# Tuning a nanobody against a replication initiator domain

A phenylalanine at the very end of the target chain was this site's most distinctive residue, surrounded by framework and loop side chains of the starting nanobody. The target was a replication initiator A N-terminal domain-containing protein from Lachnospiraceae. All structures and binding outcomes here came from a prediction model, and none was measured.

Target sequence: MGLNYFYKHQAEQYSFIRIPKAMMTEDIFSSLSVEAKVLYGMLLDIMSNSQKDRWIDDKNRVFITYPINKIREDLGVSKGKAIECLQELEEIGLISKKHRGQGKPDFIYVKSFMVEPKVATNGF

Starting nanobody: EVQLVESGGGLVQAGGSLRLSCAASGRTFGLIKMGWFRQAPGKERTFVARIKWRSGDTYYADSVKGRFTISRDNAKNTVYLQMNSLKPEDTAIYYCAARVPGRDLTEVIYWGQGTQVTVSS

Co-folded model of the target and the binder:
Amino acid sequence: MGLNYFYKHQAEQYSFIRIPKAMMTEDIFSSLSVEAKVLYGMLLDIMSNSQKDRWIDDKNRVFITYPINKIREDLGVSKGKAIECLQELEEIGLISKKHRGQGKPDFIYVKSFMVEPKVATNGF
Amino acid sequence: EVQLVESGGGLVQAGGSLRLSCAASGRTFGLIKMGWFRQAPGKERTFVARIKWRSGDTYYADSVKGRFTISRDNAKNTVYLQMNSLKPEDTAIYYCAARVPGRDLTEVIYWGQGTQVTVSS
């Protein structure tokens, strides 16, 4: 199969992983690796679209599972890098994990965010 | 959570040079930028320079542009301020600052205890 140009009259029917634009533009996210930003998009996708990896707790909060081996495979990264990406997201507060013990994937609560306008003073 | 320790201050004659260092320790993941501020006797603390941690982009106050250079060593979590062509008006306590994301995506600024720079005429 060859590659094609997009033409003016063609409908486009891709599925997307959506990464919030703020993650690419705002200084508060500048410490996140590209892989961690992509991972956040993957987590949002699971939250929205997965019937088998998405649950609701007693307080009506959504949580998901996403095993390290699947993260590694989906992102094409090492196991160590997959763990690092989750740590990056947890450290900044974009996820919260609940450990479940040996051999079980953690429960992951994905946090939504609103980036407040930055009060710019003297560049800091 | 983040501790900042400045060093390198002292007494220097006008026209001289001095190099300040600031080492960050503790929870240093997520550093957005590090920088330097200064406070002269009886004055408010004012911005001097900052460096964006991942990219290395720099920004300087007009009063020091061309004379001071900020740099960093990511491996050592250390920021530097090379101060050249020092003037008596550069006399101040110099404070290191680090901006880090908080847990709720607020931004938190940590401060060092400061190092004295005195420029004699």

Numbering is sequential along each chain, without an antibody scheme. Besides that phenylalanine, F124, the target offered a hydrophobic patch (I28, F29, I92, F113) and the acidic D27, E88 and E91. Mutations always refer to the binder, and "the parent sequence" means the best design at that point.

## CDR3 and the hydrophobic patch

Next to the parent sequence, R103V+L105G was predicted to bind far worse. Binder R103 had only grazed target E90 and I92, whereas L105 had rested against the whole hydrophobic patch. The mutant had no reliable pose. Glycine offers no side chain to bury, making it the likelier cause, though neither mutation was tested alone.

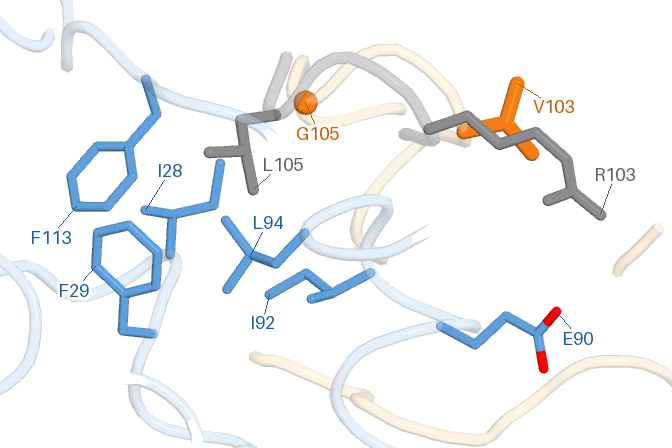
R103V+L105G overlaid on the parent's pose near target I28, F29, E90 and I92, with old side chains gray, new ones orange and target residues blue. Throughout, dashed lines are the polar contacts of just the one model drawn; the text counts only contacts that most of the models share.

Relative to the parent sequence, K52R+L105G made the modelled interaction far weaker. Binder K52 had formed a salt bridge with target D27, and arginine kept that charge, yet the placement was again uncertain. The shared L105G looked increasingly suspect.

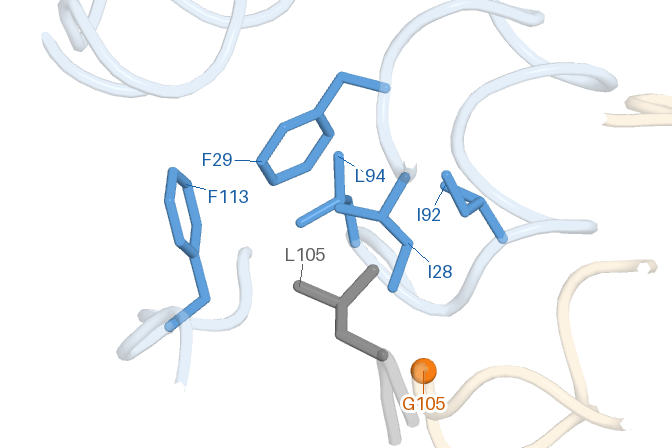
L105G overlaid on the parent's pose beside target I28, F29, I92 and F113.

With K33N+L105V, the computed verdict was essentially no change. Binder N33 still touched target F124 but gave up lysine's salt bridge to D27, along with its unfavorable closeness to K118. V105 met target I28, F29, L94 and F113 and made a backbone hydrogen bond with I92. A smaller aliphatic residue apparently could serve here, but the parent stayed.

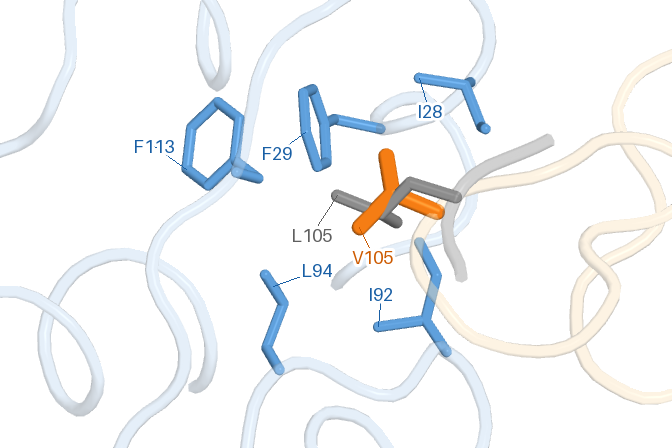
L105V with target I28, F29, I92, L94 and F113.

## Around target F124 and I28

I32L+A98S+R99N was predicted to bind far worse than the parent sequence. Binder I32 had leaned on target D27 and I28, A98 had brushed F124, and R99 had both lain against F124 and hydrogen-bonded to its backbone. Asparagine may have been too short to replace arginine, but with no dependable pose, blame could not be assigned.

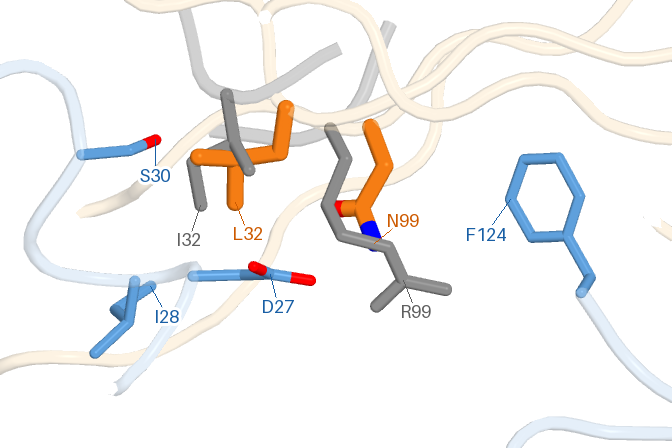
I32L and R99N near target D27, I28, S30 and F124.

R50M+L105Y weakened the modelled interaction. Binder R50 had hydrogen-bonded to the target's G123 backbone and flanked F124. Methionine's side chain cannot donate that bond, and tyrosine may have been too bulky for the patch. Both explanations remained guesses, since the mutant could not be placed confidently.

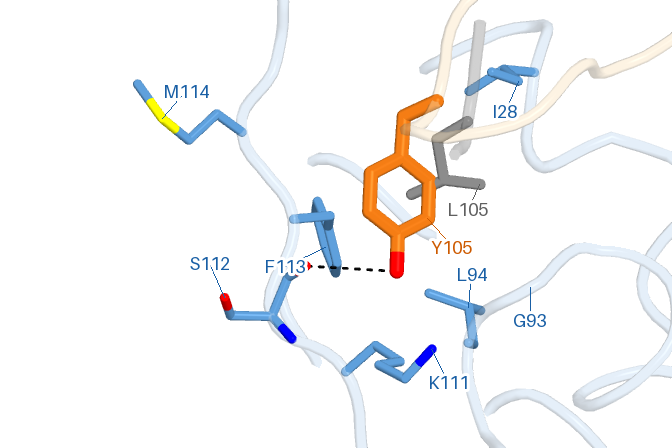
L105Y near target I28, G93, L94 and F113.

For G30N+I32N+R50W, the predicted verdict was impairment. Binder N30 hydrogen-bonded to the target's E88 backbone, N32 to S30 and the D27 backbone, and W50 to the N122 backbone. However, position 32 no longer covered target I28, and binder F47 left F124. The new polar bonds perhaps failed to repay the lost nonpolar contact.

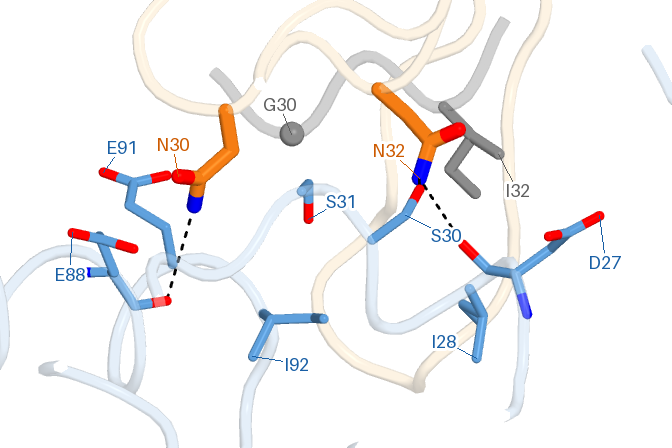
G30N and I32N among target D27, I28, S30, S31 and E88.

E107F was expected to bind worse than the parent sequence. Binder E107 had lain against target I28, so a hydrophobic replacement might have seemed suitable, but it produced no trustworthy pose. Glutamate may have better suited an edge close to target K118.

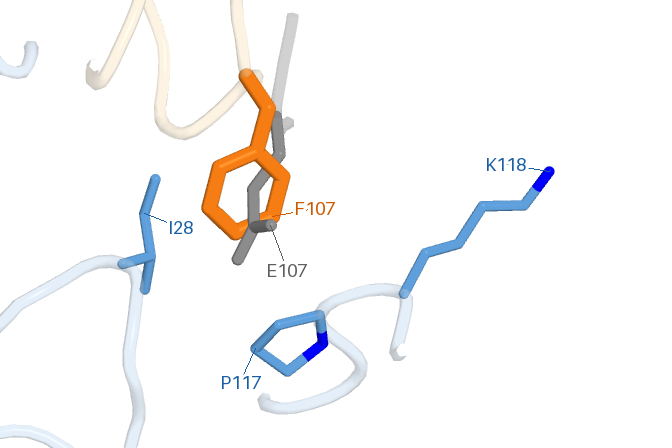
E107F beside target I28, P117 and K118.

## CDR1 and CDR2 along the target helices

G30L+L31I+K52Q strengthened the predicted interaction, and this mutant became the parent sequence. Binder G30 had scarcely reached target S31, whereas L30 nestled against S31, E88, E91 and I92 and added a backbone hydrogen bond to S31. Position 31 remained marginal. Q52 traded the D27 salt bridge for hydrogen bonds to target D27 and S30, and binder R103 gained a salt bridge with E91. Filling the space at position 30 plausibly helped, though the mutations came together.

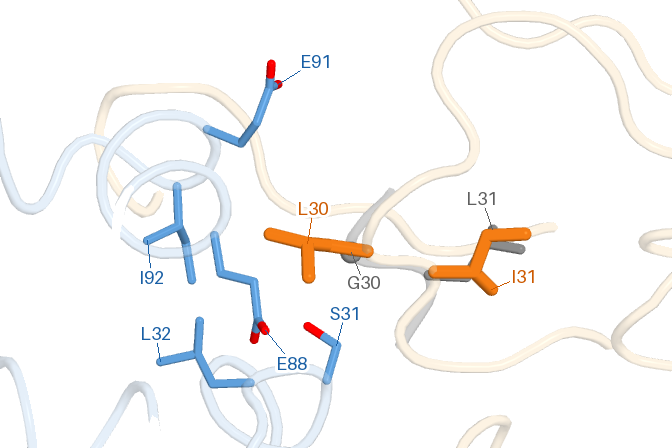
G30L and L31I near target S31, L32, E88, E91 and I92.

With R54K+A97F, the computed verdict was a loss in binding. Binder K54 hydrogen-bonded to the backbone of target S30 and L32, where arginine had used S30 and S31. F97 touched F124, as alanine already had. Meanwhile CDR1 lost backbone-mediated bonds to target E91 and S31 and a contact with E88, suggesting that the binder had shifted.

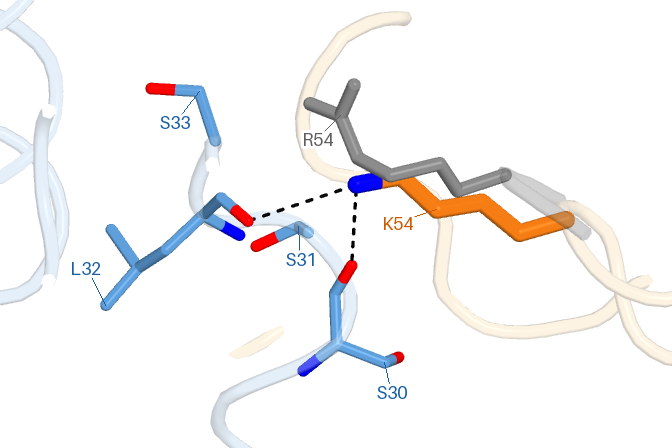
R54K with target S30, S31, L32 and S33.

F29I+R103E was predicted to bind better than the parent sequence and replaced it. Binder I29 kept phenylalanine's contacts with target E88 and E91 and added Q87, while R54 settled against target S31, L32 and S33. E103 lost the E91 salt bridge and had no stable partner, and several hydrogen bonds elsewhere disappeared. A closer fit may have outweighed those losses, but the contacts did not clearly explain the gain.

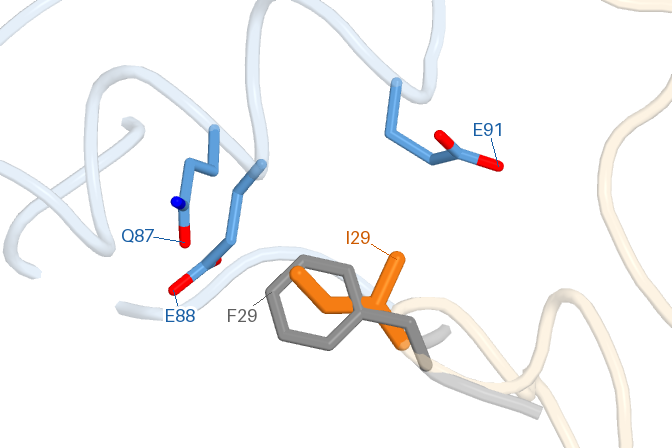
F29I against target Q87, E88 and E91.

## The CDR3 loop beside target I92

P101A made the modelled interaction stronger and was carried forward. Like proline, alanine touched target I28 and I92. The difference lay further along CDR3, where backbone-to-backbone hydrogen bonds formed from binder E103 to target E91, and from D104 and L105 to I92. Removing proline's ring probably freed the loop to align with the target's main chain.

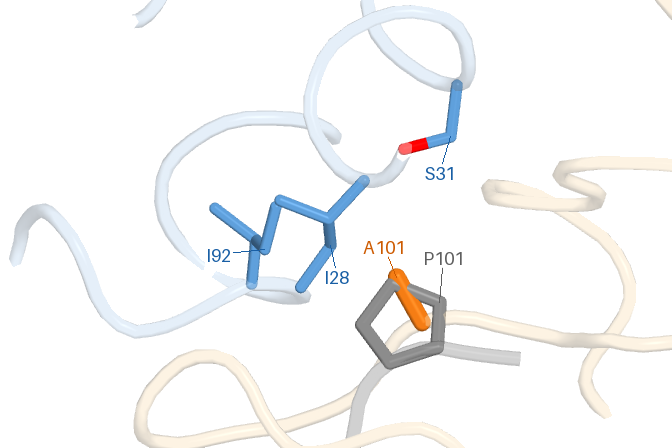
P101A beside target I28, S31 and I92.

## CDR1 and the rim of the interface

For L30Y, the predicted verdict was severe impairment. Tyrosine kept leucine's contacts with target S31 and E88 but lost E91 and I92. Binder R27 also lost its salt bridge to E91, and I29 left E88. The large ring apparently fitted poorly and displaced its CDR1 neighbors.

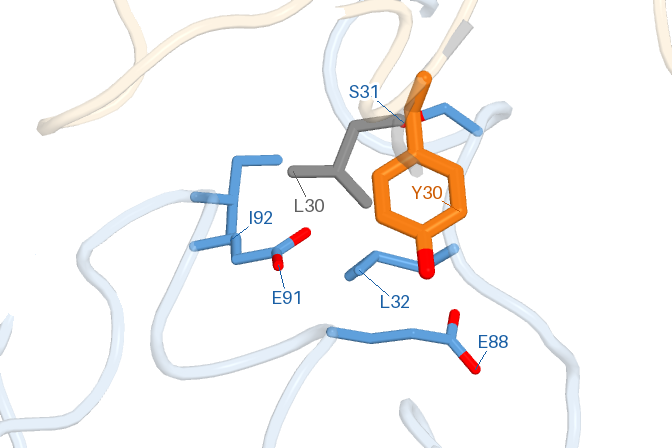
L30Y among target S31, L32, E88, E91 and I92.

D57S was expected to bind about as well as the parent sequence, which was retained. Neither side chain engaged the target consistently, which likely explained the tolerance. Binder R50 lost a hydrogen bond to the target's N122 backbone at no evident cost.

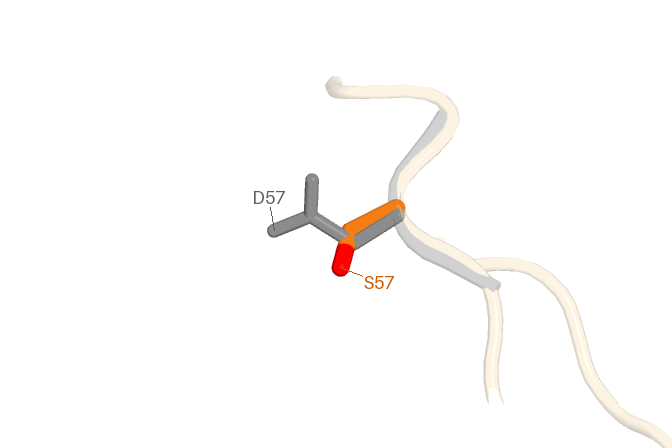
D57S, with no target residue close enough to draw.

R27N made the predicted interaction far weaker. Binder R27 had formed a salt bridge with target E91, which short, neutral asparagine could not reproduce, and no convincing pose emerged. As a lone mutation, it was good evidence that this charge pair mattered.

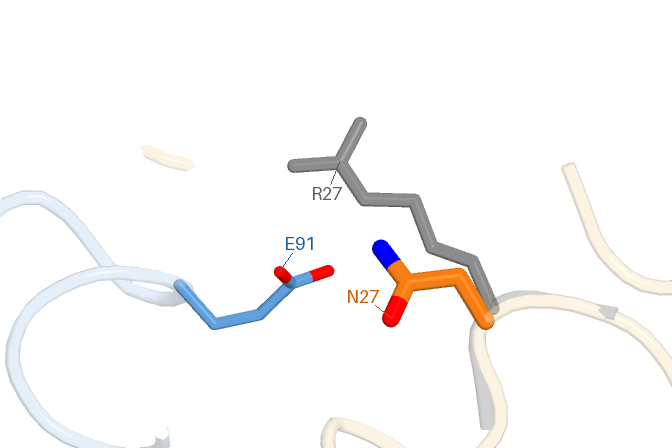
R27N overlaid on the parent's pose near target E91.

With L30S+E103V, the computed verdict was a large loss. Binder S30 only skimmed the target surface that leucine had covered. V103 lacked the backbone bond to target E91, binder L105 lost its bond to I92, and A101 left I28. Serine was probably too small, although valine may also have disturbed CDR3.

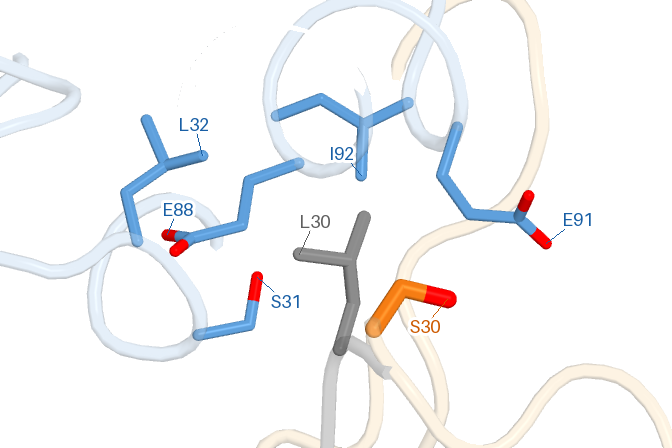
L30S near target S31, L32, E88, E91 and I92.

## The assembled interface

The best design carried F29I+G30L+L31I+K52Q+P101A+R103E. It was predicted to bind far better than the start, with a confidently modelled interface.

Final sequence: EVQLVESGGGLVQAGGSLRLSCAASGRTILIIKMGWFRQAPGKERTFVARIQWRSGDTYYADSVKGRFTISRDNAKNTVYLQMNSLKPEDTAIYYCAARVAGEDLTEVIYWGQGTQVTVSS

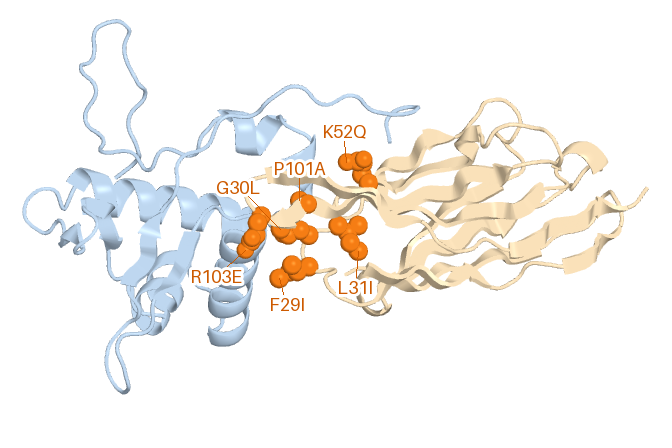
The final complex, with the target pale blue, the binder pale orange and side chains that differ from the start as orange spheres.

## What this target wanted

The predictions favored a long positive side chain at binder position 27, facing target E91, and a medium aliphatic one at 30, where leucine reached S31 through to I92. In CDR3 they favored alanine over proline at 101, apparently allowing backbone pairing, and an aliphatic residue at 105 for the hydrophobic patch. Target F124 stayed enclosed by binder K33, F37, R50, A97, R99 and I109, while I32, K33 and Q52 met D27 and R54 paired with E88. Those positions were changed only in combinations or not at all, so their individual importance was less certain.

The clearest changes to avoid were tyrosine at 30, asparagine at 27 and phenylalanine at 107. Glycine at 105 and serine at 30 were also suspect, though tested only alongside other mutations. Overall, the predictions favored well-fitted side chains and backbone hydrogen bonds over added bulk.